# A nanobody against a C_GCAxxG_C_C family protein

The target was a C_GCAxxG_C_C family protein from Thermodesulfobacteriota, possibly a single domain of it. The binding site lay mostly on helices, with a few loop residues among them, and mixed charged and hydrophobic side chains.

Target sequence: MVEATTSVDRFLNGYGCSQAILTHFCEQFDMDQLTALKISSAFPAGMQMAGICGAVTGAYMVLGLNFADQESCHSAGRTQVYEAVAEFTQRFRECHNTLDCKELLGCNIMTAEGKATADQENLFKTVCPTFVEDATRILQEMMASPGKPDKTLEVKS

Starting nanobody: QVQLVESGGGLVQAGGSLRLSCTASGRTFSIILIAWFRQAPGKERDRVSAINWSFGDTWYHDSVKGRFTISRDNAKNTVYLQMNSLKPEDTAVYYCAALGRGGPPNNPELFYWGQGTQVTVSS

Here is the predicted structure of the unmutated complex.
Amino acid sequence: MVEATTSVDRFLNGYGCSQAILTHFCEQFDMDQLTALKISSAFPAGMQMAGICGAVTGAYMVLGLNFADQESCHSAGRTQVYEAVAEFTQRFRECHNTLDCKELLGCNIMTAEGKATADQENLFKTVCPTFVEDATRILQEMMASPGKPDKTLEVKS
Amino acid sequence: QVQLVESGGGLVQAGGSLRLSCTASGRTFSIILIAWFRQAPGKERDRVSAINWSFGDTWYHDSVKGRFTISRDNAKNTVYLQMNSLKPEDTAVYYCAALGRGGPPNNPELFYWGQGTQVTVSS
């Protein structure tokens, strides 16, 4: 929990992309490791549909934890979260052009051929760590904005 | 832009060893991985090994597992391919190539390529 690179280390030790990211950040929001692991378990492999990358969906869960509160049960109360999602999405696209698992890996891991390619070329270890690293860095930068030392107090309130 | 320069090729007897180097310059922050490819005369260019630029996880084609080792020296922006127990069928031009952020990993022609270095293994 102490170092910025812990999410990549978790990923390289078997966590899915979304799990690695959520479990890295969860305790600063009073969420325990097991709960974070469980919630994020459905999102790897582009939500099991080769859709949006698990590094991105894991990041969105963290954005919810940081920017949502009790008022987010109402549509108007979700504006801050939606703006954070838009900002993260823009920054990730600036790095990687796409959010789509198939495009990021160059194969569809929900097909036998695509999964075999990813396994045979070890793409989950040779390519995917960079997605986890970049998503984590973007989150840290967004949550550590200058002039907002009270972010943790907002989470507690 | 990323630029890659290979070195270390040459002539060696079967059973011998060579160490190839690939030095990257330019926007090296943008690199996701470095891969070594080889192309024998009249053959397709084949992927031999790869290493994640930042974190060092590797891949090896089955034909070279246990004989070749890829590594990175972060201070020198250099990737090495240590080739041991060389066989005549390892004879090829060896290329290093880089996948950049935003680039498709399944289209090696869009990678950044070095000029290649000849490796010849005599029997």

Numbering runs sequentially along each chain, without an antibody scheme. All structures and outcomes here were computed by a structure prediction model, and real binding may differ. Every mutation was in the nanobody, and each variant was compared with its parent, the best design up to that point.

## The three CDR loops

Ile31Asn + Gly100Gln was predicted to destabilize the complex greatly. Neither original residue, in CDR1 and CDR3 respectively, had a steady target contact, yet the model could no longer place the nanobody reliably. One or both may have supported loop shape, but the contacts offered no explanation.

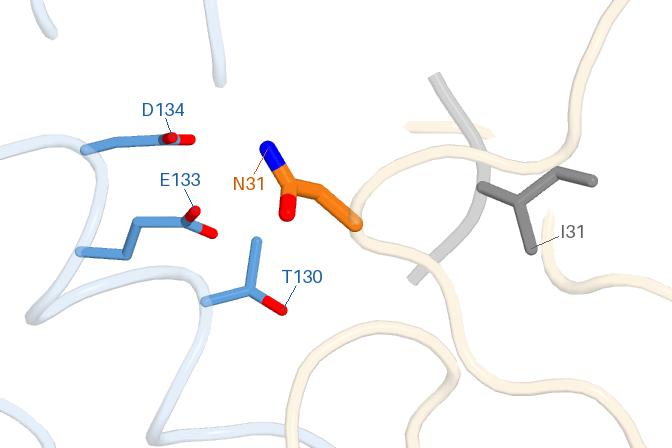
Ile31Asn, overlaid on the parent's pose near target Thr130, Glu133 and Asp134, with the old side chain gray, the new one orange and target residues blue. Only one of the repeated predictions is pictured each time, with dashes for its possible hydrogen bonds; some don't hold up in repeat predictions, and the text doesn't count them.

Trp59Phe + Leu99Ile was far less likely to bind, by the model. In CDR2, Trp59 had hydrogen-bonded to the backbone of target Gln120 and rested against Gln120, Glu121 and Asn122, while Leu99 in CDR3 only grazed target Val127. The variant had no dependable pose. Phenylalanine lacks tryptophan's ring NH and isoleucine branches closer to the backbone, but neither change could be blamed alone.

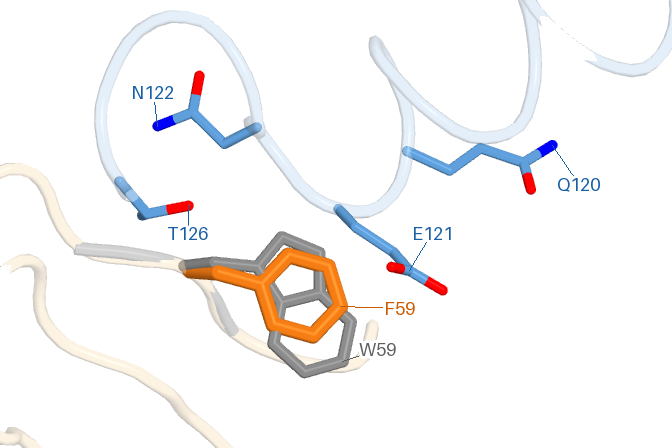
Trp59Phe, overlaid on the parent's pose beside target Gln120, Glu121, Asn122 and Thr126.

Leu33Val, in CDR1, was predicted to destabilize the complex. Both side chains lay against target Thr126. The shorter valine may have filled the space less well, although the contacts did not show why it fared worse.

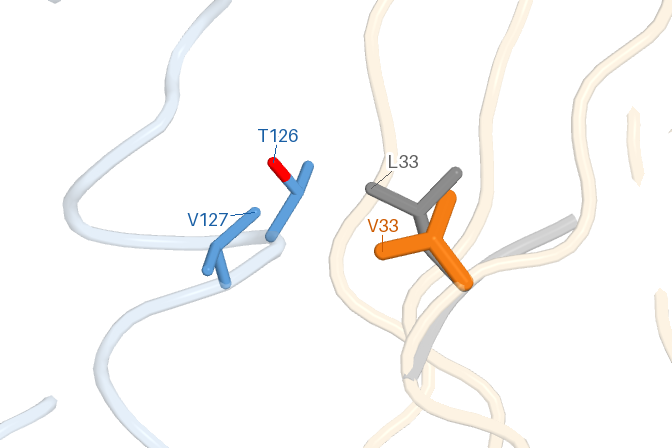
Leu33Val beside target Thr126 and Val127.

Gly102Ala, in CDR3, made binding less likely in the model. The backbone hydrogen bond to target Asn97 survived, and neighboring Arg101 gained one from its own backbone to target His96. These contacts left the decline unexplained.

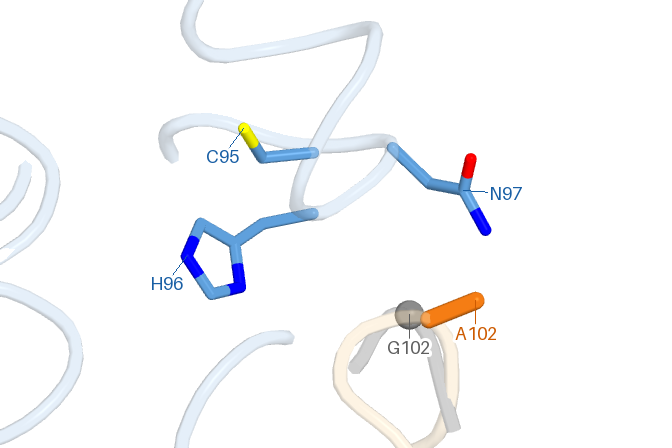
Gly102Ala beside target Cys95, His96 and Asn97.

With Trp59Lys, the predicted complex was greatly destabilized. Tryptophan's contacts along target Gln120 to Asn122 gave way to an uncertain pose. Lysine might seem a good partner for target Glu121, but the result suggested that this spot preferred an uncharged packing surface.

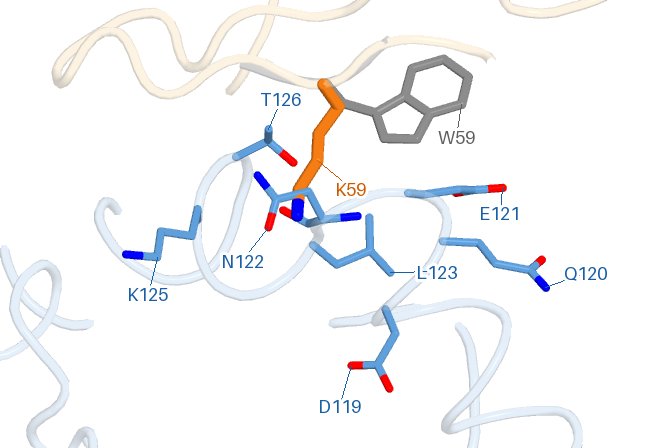
Trp59Lys, overlaid on the parent's pose beside target Gln120, Glu121, Asn122 and their neighbors.

Arg101Thr left the nanobody far less likely to bind, by the model. The CDR3 arginine had lain against target His96 and Thr130 and formed salt bridges with Glu133 and Asp134. With threonine, no convincing pose emerged, probably because a short, neutral side chain could neither reach nor complement that acidic pair.

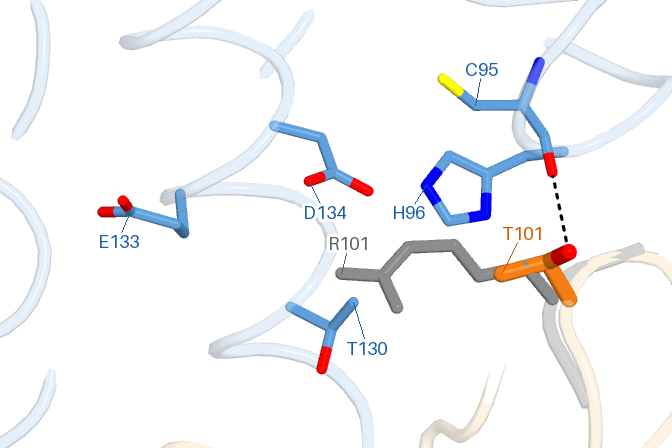
Arg101Thr near target His96, Thr130, Glu133 and Asp134.

## The target's backbone around Gly106 and Asn122

Thr58Asn + Asn106Thr was predicted to stabilize the complex and became the parent. CDR2 position 58 kept its backbone hydrogen bond to target Asn122. In CDR3, Asn106 had touched target Gly106 and hydrogen-bonded to its backbone; threonine did the same and also bonded to the backbone of target Leu105. Elsewhere, nanobody Arg47, Asp57 and Pro105 gained packing against target Glu121, Leu12 and Val127, respectively. This variant alone could not divide the credit between its mutations.

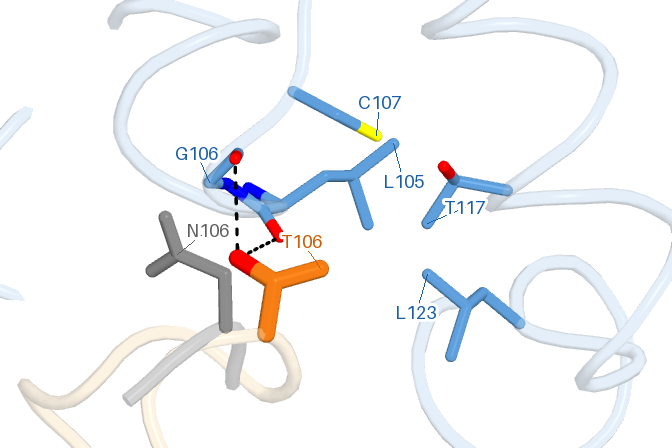
Asn106Thr beside target Leu105, Gly106 and Cys107.

Pro104Gln, also in CDR3, was more likely to bind, by the model, and was carried forward. Proline had only brushed the target from Glu103 to Gly106. Glutamine hydrogen-bonded to the Glu103 backbone and settled against Gly106. Its reach and its amide, which can donate hydrogen bonds as proline cannot, plausibly suited this exposed backbone.

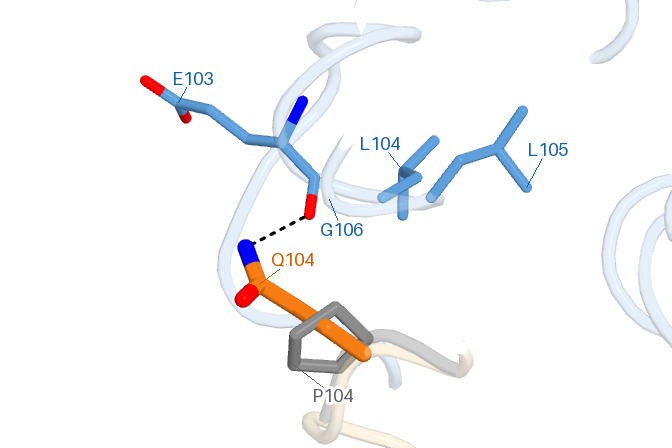
Pro104Gln beside target Glu103, Leu104, Leu105 and Gly106.

Trp59Met left predicted stability about the same, so tryptophan stayed. Methionine gave up the contacts with target Gln120 and Asn122, kept Glu121 and reached Thr126, while nanobody Thr106 gained a backbone-to-backbone hydrogen bond with target Leu105. In this parent, at least, tryptophan's hydrogen bond appeared dispensable when another sizeable, uncharged side chain supplied packing.

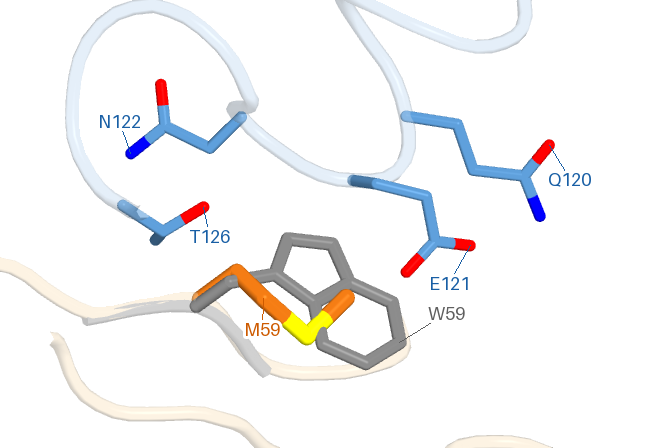
Trp59Met beside target Gln120, Glu121, Asn122 and Thr126.

Asp57Thr, in CDR2, was predicted to stabilize the complex, giving a new parent. Like aspartate, threonine lay against target Leu12 and Lys125, but it added a hydrogen bond to the Lys125 backbone. Its hydroxyl can donate such a bond, and its methyl group probably suited the leucine better than a carboxylate did. A nearby lysine had not made an acidic residue the better choice.

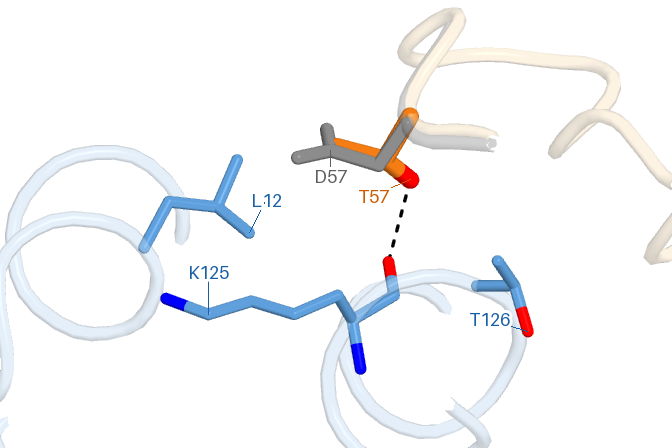
Asp57Thr beside target Leu12, Lys125 and Thr126.

## CDR3 and its neighbors across the site

Gly102Trp was about as likely to bind as the parent, by the model, and was not kept. Glycine's backbone had hydrogen-bonded to target Cys95 and Asn97. Tryptophan bonded to the backbones of Glu94 and Cys95 and leaned on His96 and Asn97. Nanobody Arg101 gained a backbone hydrogen bond to target His96 but lost its salt bridge with Glu133, so gains and losses may have cancelled. Crowding alone therefore seemed a poor explanation for the earlier alanine result.

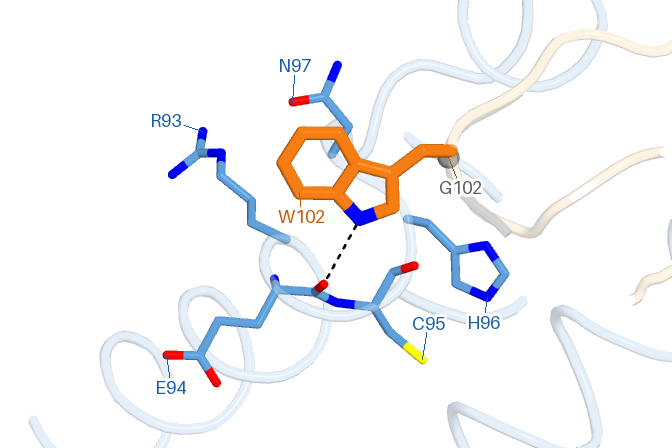
Gly102Trp beside target Glu94, Cys95, His96 and Asn97.

Thr106Asn, a return to the starting residue, was predicted to destabilize the complex. In the parent, threonine hydrogen-bonded to the backbones of target Leu105 and Gly106 and nestled against Gly106 and Cys107. Asparagine retained only the Gly106 contacts. This isolated a benefit of threonine, whose compact shape and hydroxyl probably fitted closer to the target's main chain.

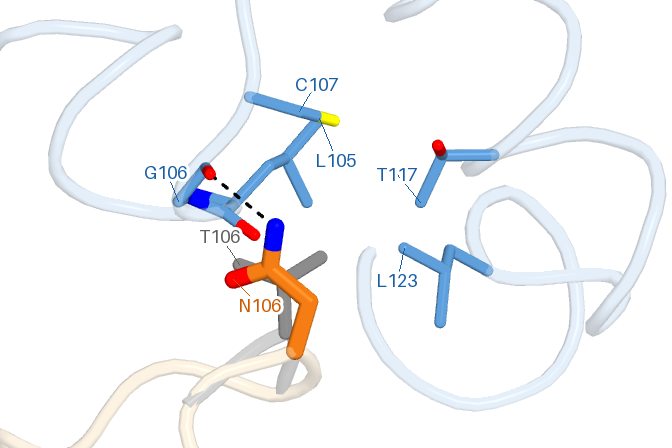
Thr106Asn beside target Leu105, Gly106 and Cys107.

Leu99Gly greatly destabilized the predicted complex. Leucine by now rested on target Val127, whereas glycine made no lasting contact. The damage spread along CDR3: Gly102 lost its hydrogen bond to target Asn97, and Gln104 lost its hold on target Glu103 and Gly106. Leucine thus seemed to brace the loop as well as supply hydrophobic contact.

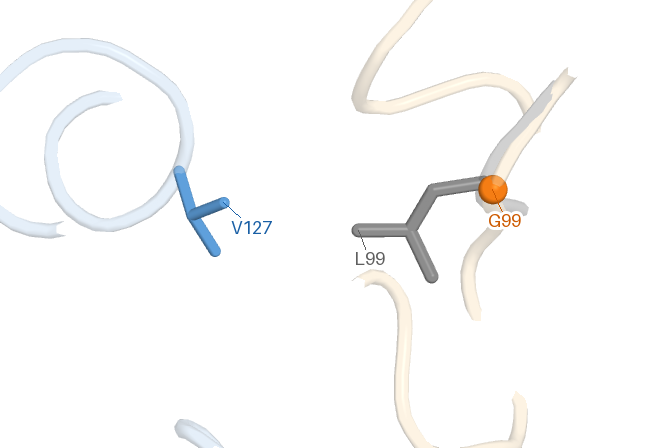
Leu99Gly near target Val127.

Asn52Ser + Gly102Lys made little difference to the modelled likelihood of binding, and the parent stood. In CDR2, serine still touched target Thr126 but lacked asparagine's hydrogen bonds to Thr130 and the Thr126 backbone. Lysine lost glycine's bond to target Cys95, bonded to the Glu94 backbone and to Asn97, and lay against Asn97. Nanobody Arg101 added contacts with target His96 and Thr130. The mutations may each have been neutral, or may have offset one another.

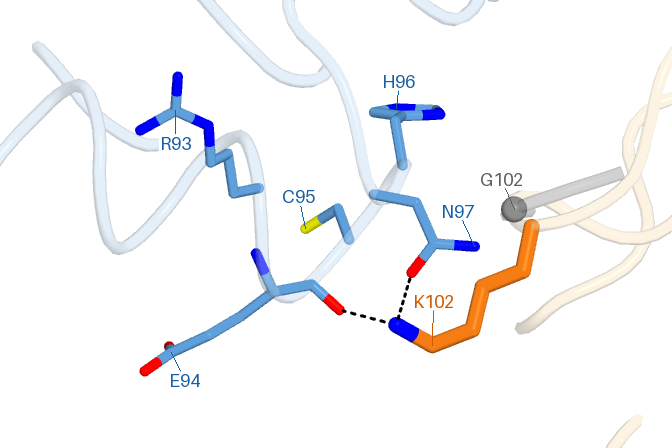
Gly102Lys beside target Glu94, Cys95, His96 and Asn97.

Asn58Thr + Thr106Asn was less likely to bind, by the model. Position 58 again kept its backbone hydrogen bond to target Asn122, while position 106 lost its contacts with target Leu105 and Cys107. Thr106Asn alone had produced a similar decline, so there was no clear evidence that the side chain at 58 mattered.

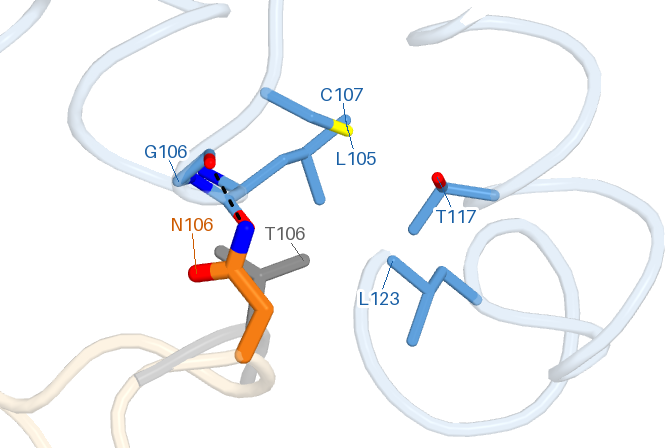
Thr106Asn, from the double variant, beside target Leu105, Gly106 and Cys107.

Ile32Ala, in CDR1, was predicted to destabilize the complex. Isoleucine had spanned target Val127 and Thr130, but alanine reached only Thr130. Nanobody Leu99 also lost Val127. Leu33 picked up that contact and Arg101 gained packing on target Thr130, but these apparently did not make up for the missing hydrophobic bulk.

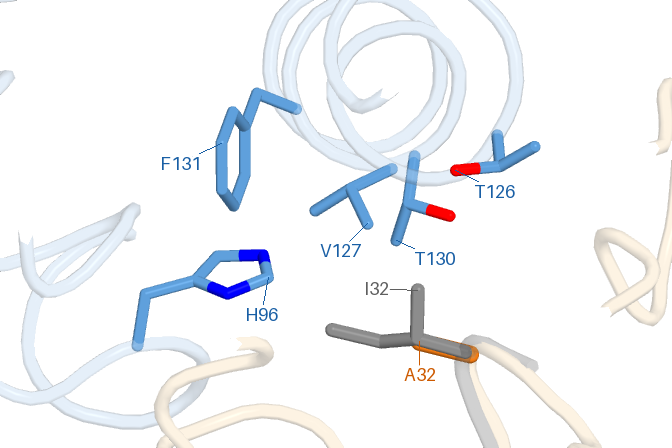
Ile32Ala beside target Thr126, Val127, Thr130 and Phe131.

## The interface as a whole

The best design carried Asp57Thr + Thr58Asn + Pro104Gln + Asn106Thr. By the model, it was far more likely to bind than the starting nanobody, and its interface was predicted with confidence.

Final nanobody: QVQLVESGGGLVQAGGSLRLSCTASGRTFSIILIAWFRQAPGKERDRVSAINWSFGTNWYHDSVKGRFTISRDNAKNTVYLQMNSLKPEDTAVYYCAALGRGGQPTNPELFYWGQGTQVTVSS

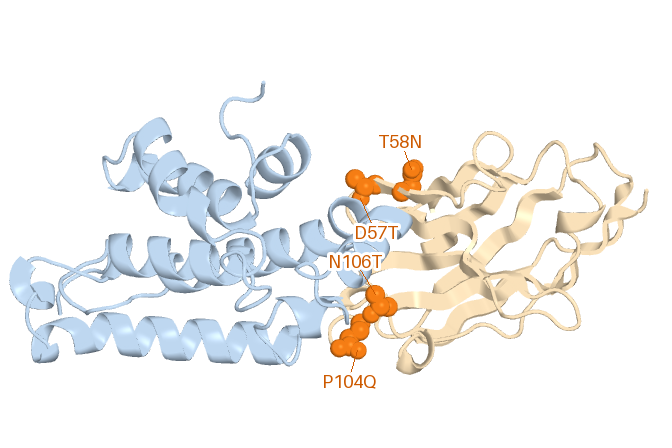
The final complex, with the target pale blue, the nanobody pale orange and side chains that differ from the start as orange spheres.

The predictions favored neutral, polar side chains able to hydrogen-bond to the target's backbone: nanobody Thr57 at target Lys125, Gln104 at Glu103, and Thr106 at Leu105 and Gly106. They also favored a long, positive Arg101 facing target Glu133 and Asp134, and hydrophobic bulk at Ile32, Leu33 and Leu99 around target Thr126 and Val127. Position 59 suited tryptophan or methionine against target Glu121. Nanobody Arg47, Phe55 and Pro105 also contacted the target, but were never varied.

Position 102 accepted tryptophan, or lysine alongside Asn52Ser, without predicted gain, while alanine fared worse in an earlier parent. The model argued against lysine at 59, shrinking the side chains at 32, 33, 99 or 101, and the pairs Ile31Asn + Gly100Gln and Trp59Phe + Leu99Ile. Overall, it favored keeping the hydrophobic packing and salt bridges while adding hydrogen bonds to the target's exposed backbone.